User: The target is a bacterial histidine kinase.

Target sequence: MLAELSMHIMDIVQNSISAGASFVRVKIEQKESTNTLTIEVEDNGKGMTEEEIKKVQDPFYTTKSYKKVGLGIPLFKQTAEHCDGSFEILSTPGKGTLIRATFKSSHIDLPPMGNLRDTILTLIVGKPEVDFLFEIYKDGVSFILDTREVKKELQDVPINHPEVIKFLEEYIDTNLKAMEVVS

Starting nanobody, numbered sequentially along the chain: EVQLLESGGGEVQPGGSLRLSCAASGFDLRFAMMSWYRQAPGKQREWVSTISPIGKTNYAESVKGRFTISRDNAKNTLYLQMSSLRAEDTAVYYCAKSRFWGGSGDIGEEDVNYWGQGTLVTVKP

This is the structural model for those sequences.
Amino acid sequence: MLAELSMHIMDIVQNSISAGASFVRVKIEQKESTNTLTIEVEDNGKGMTEEEIKKVQDPFYTTKSYKKVGLGIPLFKQTAEHCDGSFEILSTPGKGTLIRATFKSSHIDLPPMGNLRDTILTLIVGKPEVDFLFEIYKDGVSFILDTREVKKELQDVPINHPEVIKFLEEYIDTNLKAMEVVS
Amino acid sequence: EVQLLESGGGEVQPGGSLRLSCAASGFDLRFAMMSWYRQAPGKQREWVSTISPIGKTNYAESVKGRFTISRDNAKNTLYLQMSSLRAEDTAVYYCAKSRFWGGSGDIGEEDVNYWGQGTLVTVKP
Repeated sequence: MLAELSMHIMDIVQNSISAGASFVRVKIEQKESTNTLTIEVEDNGKGMTEEEIKKVQDPFYTTKSYKKVGLGIPLFKQTAEHCDGSFEILSTPGKGTLIRATFKSSHIDLPPMGNLRDTILTLIVGKPEVDFLFEIYKDGVSFILDTREVKKELQDVPINHPEVIKFLEEYIDTNLKAMEVVS
Repeated sequence: EVQLLESGGGEVQPGGSLRLSCAASGFDLRFAMMSWYRQAPGKQREWVSTISPIGKTNYAESVKGRFTISRDNAKNTLYLQMSSLRAEDTAVYYCAKSRFWGGSGDIGEEDVNYWGQGTLVTVKP
């Protein structure tokens, strides 16, 4: 099992990128009223057939392309089910994939989120050509970062420019601290 | 506990100037998407101007060249400098904090999560 939920998120987003996605949405929603944590990763990549959906959930399924891609989905599913939650893949060839995991928020074995700021920044730095939408909700409070909007304002300056990344680090920290999500 | 408190409204002659202030508390203005809106009697509230977290500004066509949005991050205060005022600028002016960093050229007020109570600007006939 991965030590942090943010490690699962990174693995699933890497699958989206390997599927050729130009857009990835990551949603993290915590609701105390229903004792649930929901994590969604949605992309506009190549998508999967019903047969492929079954295969990627099998931890013994061999893919010929990449080591990391082979275990991200099965491990995330295992974590969700272990935490009395659920796991769902909705995918259509040519349209993309949505992965939704739910967790019982109070489950004793629920991994901590980890450093969500660093996860967001690592994705932005590593794949500046991909558009990301990060949506974080906790009990009516939200933080949304859409890199498409940031890129529009940056114009000719790349989003992974060191000075932009330094600003984004402070921006994300300030907003996540206001939500008290990261720790 | 987010609060936005507008001030600086009043009566002014056509062609005159006013400076509106919006004192913000409960969040860091430097990292917020901030806007001014206005509502004339009997009309829908309309977007006036926006300043983004990185300081990019945008204006409604009707106020371009006459209004300037700015902020003082040390005072956590947003400003709207209005000049060459016209009768059609008469409205209640609202300071607004958007939920998201987004929308050069305003997406509409559904993305606003906090409003001030407004300050009245009257341009005499």

Every structure and binding outcome here comes from computation rather than experiment. How would you characterise the effect of the binder mutation Phe100Ser?

Model: Favourable: predicted binding improves. Serine keeps this CDR3 position's contact with target Ile144. Binder Val2, Asp28 and Lys97 gain contacts with target Ala178, Thr174 and Asn175 respectively, while binder Phe31 leaves Thr174. Removing the ring may let the nanobody settle better. This design becomes the incumbent.

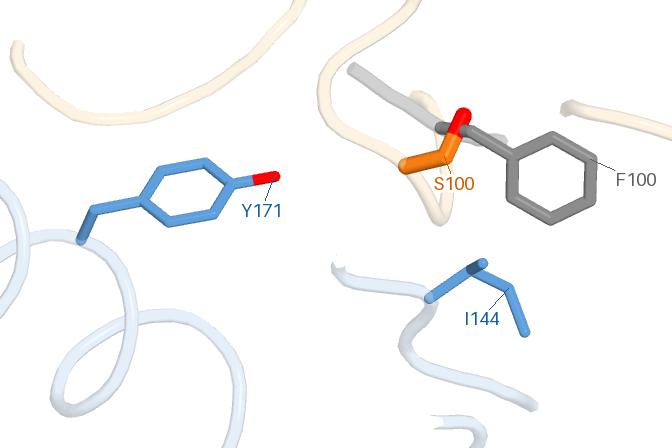
Phe100Ser, with the old side chain gray, the new one orange, and target Ile144 and Tyr171 blue. Throughout, dashed lines are the polar contacts of just the one model drawn; the discussion ignores those that don't recur across predictions.

User: Pick the word for binding with Phe31Tyr/Ile54Leu added: stronger or weaker?

Model: Stronger, by prediction. In CDR1, Tyr31 still lies against target Phe167, Glu170 and Tyr171, and adds a backbone hydrogen bond to Asn175. In CDR2, Leu54 keeps target Glu153 and Phe167 and also reaches Leu154. Binder Asn113 picks up target Val141. Both mutations carry forward, though neither can be credited alone.

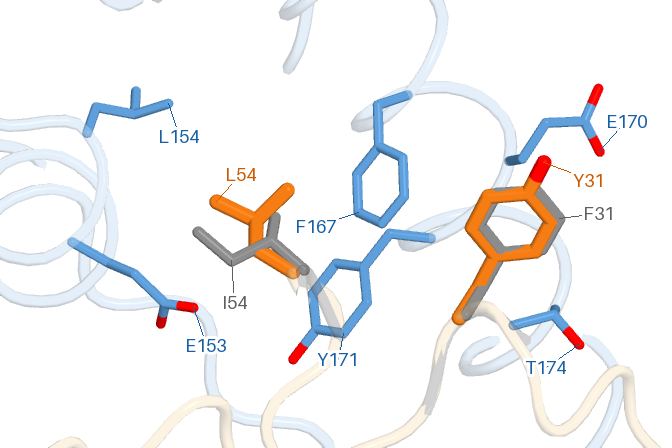
Phe31Tyr/Ile54Leu with target Glu153, Leu154, Phe167, Glu170, Tyr171 and Thr174.

User: What verdict would you give Tyr31His?

Model: Unfavourable; predicted binding goes down. Histidine keeps the same packing partners but trades the backbone hydrogen bond to target Asn175 for a bond to Glu170. Its smaller, more polar ring may cover the aromatic patch less well. Tyr31 stays.

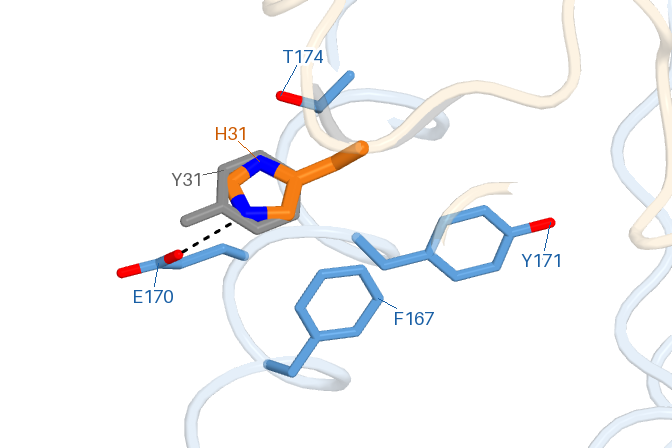
Tyr31His with target Phe167, Glu170, Tyr171 and Thr174.

User: Is Ser52Pro/Asn113Val favourable or unfavourable?

Model: Strongly unfavourable in the model. In CDR2, proline touches target Glu153 but cannot donate serine's hydrogen bond. In CDR3, valine loses asparagine's contact with target Val141 and its bond to the Ser142 backbone. Elsewhere, bonds form to target Glu153 and Glu170, while contacts with Thr174, Asn175 and Ala178 are lost. Either mutation could be responsible, and neither is kept.

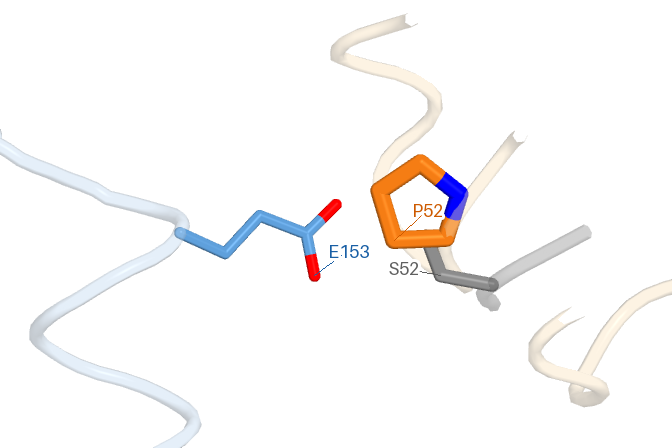
Ser52Pro beside target Glu153.

User: Would Met33Ala make a stronger or a weaker candidate?

Model: Stronger, the prediction suggests. Neither residue at this CDR1 position touches the target steadily. Binder Trp101 gains packing against target Glu149 but loses its backbone bond to Tyr171, and binder Asp28 and Ser100 loosen their contacts. These shifts do not clearly explain the gain. This design is the new incumbent.

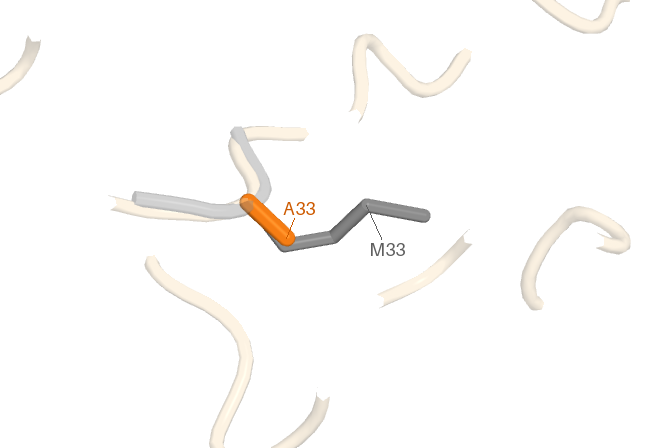
Met33Ala, with no target residue close enough to draw.

User: Characterise the effect of Arg99Leu.

Model: Unfavourable: predicted binding suffers. Leucine preserves this CDR3 position's packing against target Ser142 and Ile144 and its backbone pairing with Ile144, but lacks arginine's hydrogen bond to Ser142. Binder Asn113 and Tyr114 also come off target Val141, so arginine may help hold the loop along the strand. The incumbent stands.

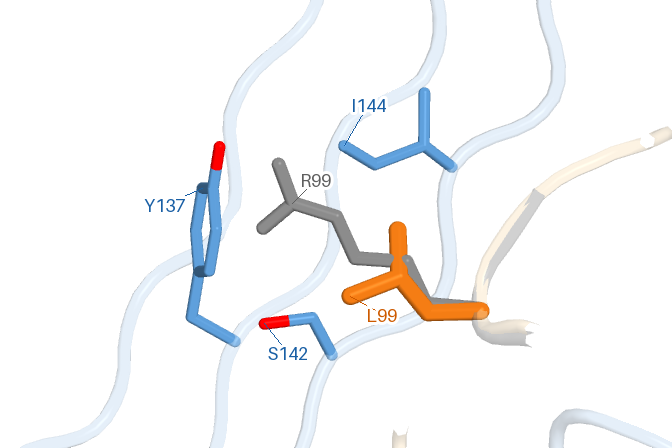
Arg99Leu with target Tyr137, Ser142 and Ile144.

User: Which word fits Ser98Ile/Asn113Ser: stronger or weaker?

Model: Neither; predicted binding is about equal. In CDR3, Ser98 only grazes target Asn175, and isoleucine finds no steady partner. Ser113 brushes target Ser142 without asparagine's hydrogen bond or Val141 contact, and binder Leu54 leaves target Glu153. Those contacts may be dispensable, or the mutations may offset each other. The incumbent is unchanged.

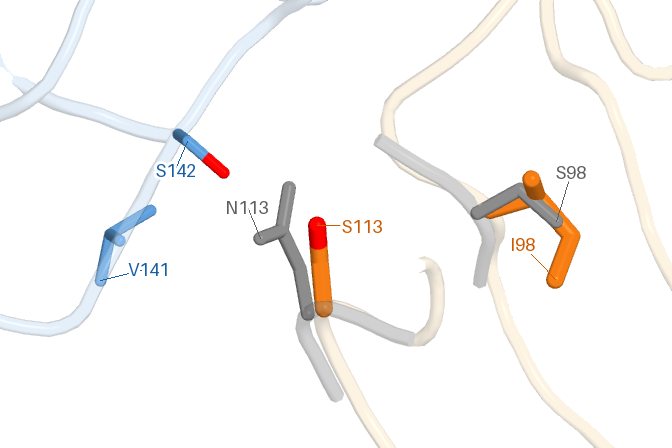
Ser98Ile/Asn113Ser with target Val141 and Ser142.

User: What is your verdict on Trp101His?

Model: Unfavourable; predicted binding drops steeply. This CDR3 tryptophan spans target Glu149, Val150, Glu153, Phe167, Leu168 and Tyr171. Histidine retains the hydrogen bond to Glu153 but no longer reaches Phe167, Leu168 or Tyr171, suggesting that the bond cannot substitute for broad hydrophobic coverage. Binder Asn113 and Tyr114 lose contacts too. Trp101 stays.

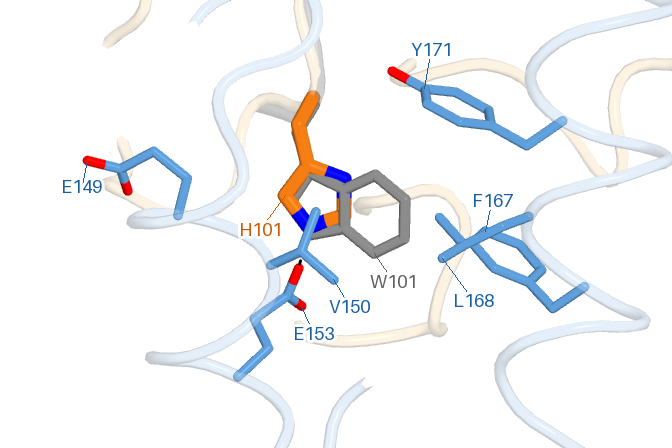
Trp101His with target Glu149, Val150, Glu153, Phe167, Leu168 and Tyr171.

User: State whether Arg99Leu/Trp101Tyr is favourable or unfavourable.

Model: Unfavourable, by a wide computed margin. Tyr101 still bonds to target Glu153 and adds backbone bonds to Ile144 and Tyr171, but misses Phe167 and Leu168. Leu99 gives up arginine's bonds to target Ser142 and Ile144 and shifts toward Val141, Phe143, Asn175 and Met179. Binder Lys97, Asn113 and Tyr114 also lose contacts. Arg99Leu alone costs less, so tyrosine probably adds to the damage. Neither carries forward.

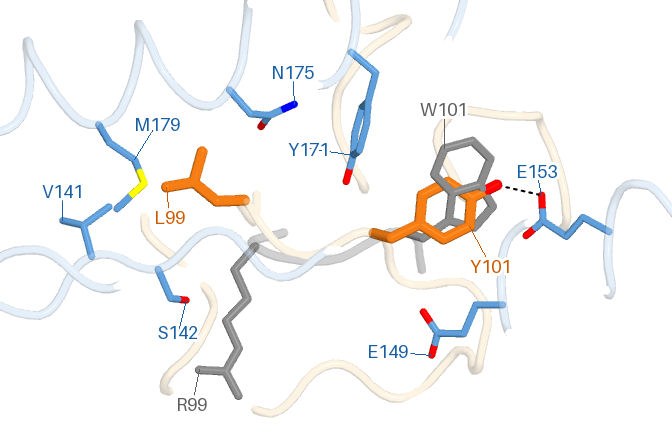
Arg99Leu/Trp101Tyr with target Val141, Ser142, Glu149, Glu153, Tyr171, Asn175 and Met179.

User: Would Ile107Asp be a stronger or a weaker candidate?

Model: Neither; it is predicted to be equivalent. This CDR3 position has no steady target contact with either side chain, which may be why it tolerates a charge. Binder Trp101 regains its backbone bond to target Tyr171 without evident benefit. The incumbent remains.

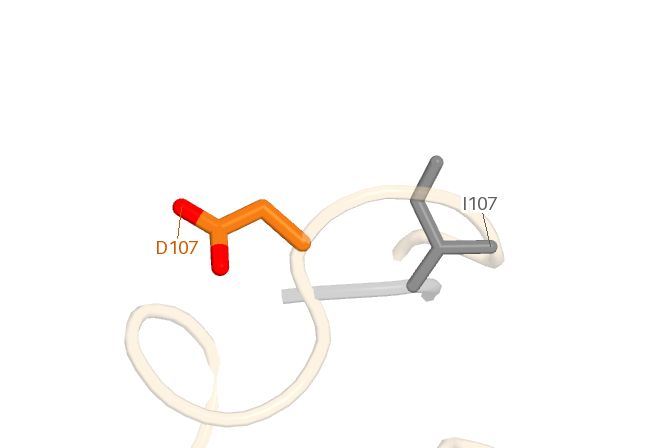
Ile107Asp, with the old binder laid onto the new pose and no target residue near enough to draw.

User: How would you characterise Ser100Lys?

Model: Neutral: predicted binding is essentially unaltered. Serine by now only skims target Ile144 and Tyr171, whereas lysine rests against Ile144. Phenylalanine also makes that contact, so packing here seems to offer little. Ser100 stays.

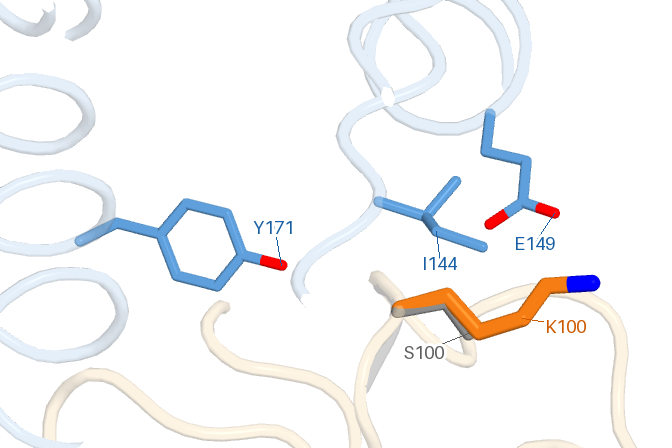
Ser100Lys with target Ile144, Glu149 and Tyr171.

User: Pick the word for Phe27Met/Asn113Ile: stronger or weaker?

Model: Weaker, as modelled. In CDR1, methionine loses phenylalanine's faint contact with target Thr174 and Ala178. Ile113 loses the packing against target Val141 and the bond to Ser142. Binder Tyr114 lets go of target Val141 and Ala178, and binder Leu54 of target Glu153. This pair alone cannot apportion the cost, and the incumbent holds.

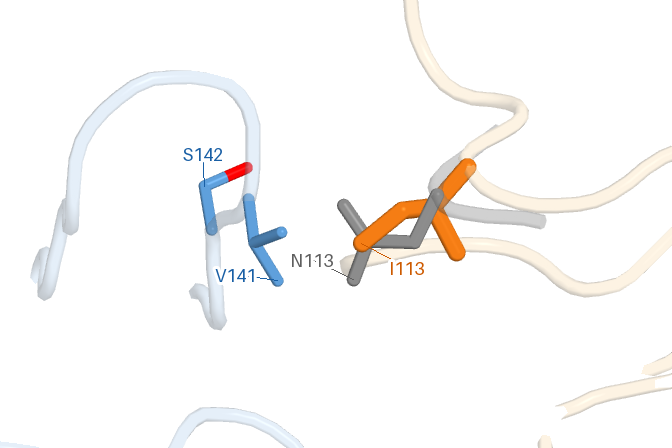
Asn113Ile with target Val141 and Ser142.

User: What verdict does Asn113Ile get on its own?

Model: Unfavourable; computed binding goes down even without Phe27Met. Isoleucine touches target Val141 but cannot make asparagine's bond to the Ser142 backbone, and binder Tyr114 slips off Val141. The Ser113 design lacks that bond too yet holds level, so a branched hydrophobic side chain may be the greater problem. Asn113 stays.

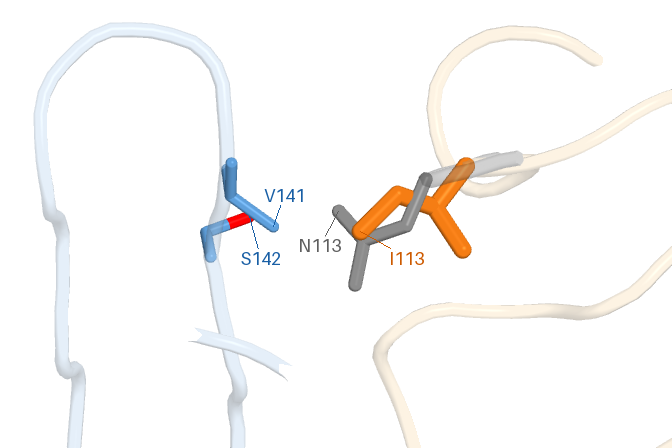
Asn113Ile as a single mutation, beside target Val141 and Ser142.

User: Is Trp101Leu favourable or unfavourable?

Model: Unfavourable, according to the prediction. Leucine keeps target Glu149, Val150, Glu153 and Tyr171 as neighbours and adds a backbone bond to Tyr171, but loses Phe167, Leu168 and the Glu153 hydrogen bond. Like histidine and tyrosine, it seems too small to fill the site, though its hydrophobicity may soften the loss. The incumbent keeps tryptophan.

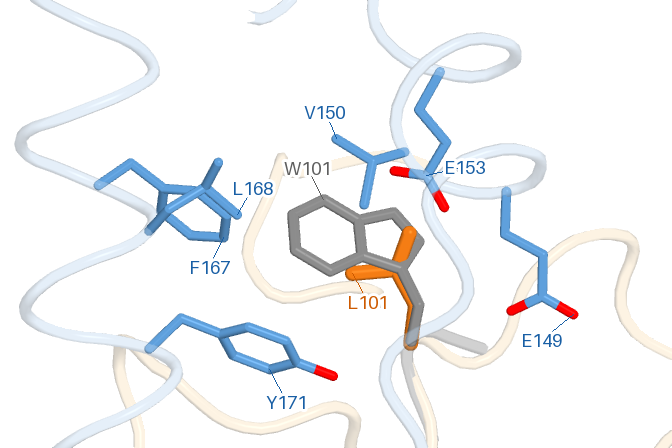
Trp101Leu with target Glu149, Val150, Glu153, Phe167, Leu168 and Tyr171.

User: Would Arg99Glu/Trp101Met be a stronger or a weaker candidate?

Model: Far weaker, the prediction indicates. The binder cannot be placed reliably on the target, so no new contacts can be read. Reversing the charge at position 99 while removing the large ring at 101 plausibly disturbs both the strand and helix contacts. Neither mutation is kept.

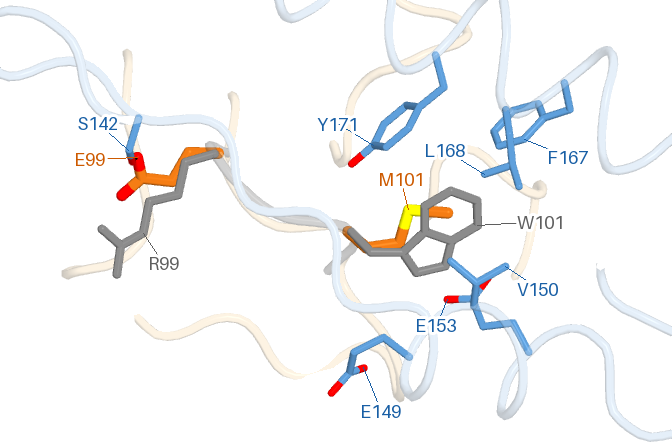
Arg99Glu/Trp101Met with target Ser142, Glu149, Val150, Glu153, Phe167, Leu168 and Tyr171.

User: Which design ranks best overall?

Model: The one carrying Phe31Tyr/Met33Ala/Ile54Leu/Phe100Ser, which has a confidently modelled interface and is predicted to bind far better than the start.

Its sequence: EVQLLESGGGEVQPGGSLRLSCAASGFDLRYAAMSWYRQAPGKQREWVSTISPLGKTNYAESVKGRFTISRDNAKNTLYLQMSSLRAEDTAVYYCAKSRSWGGSGDIGEEDVNYWGQGTLVTVKP

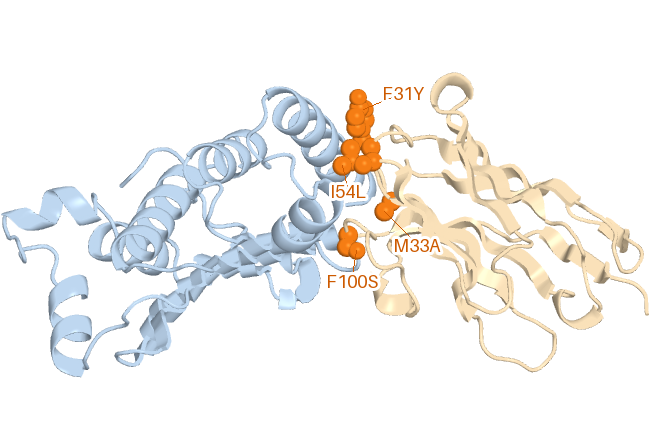
The final complex, with the target pale blue, the binder pale orange and side chains that differ from the start as orange spheres.

User: What does this target want from a binder?

Model: The predictions favour broad hydrophobic coverage of the target helices around Phe167 and Tyr171. Binder Trp101 is central, combining a large ring with a hydrogen bond to target Glu153. Binder Tyr31, Pro53 and Leu54 extend the coverage, while Ser52 also bonds to that glutamate.

Along the target strand from Val141 to Ile144, they favour polar, hydrogen-bonding side chains at binder positions 99 and 113, namely arginine and asparagine, with Tyr114 packed alongside. Alanine suits position 33, and serine or lysine suits 100.

They disfavour smaller residues at binder position 101, histidine at 31, leucine at 99, phenylalanine at 100 and branched hydrophobic residues at 113. Proline at 52 is also suspect, though it appears only in a pair.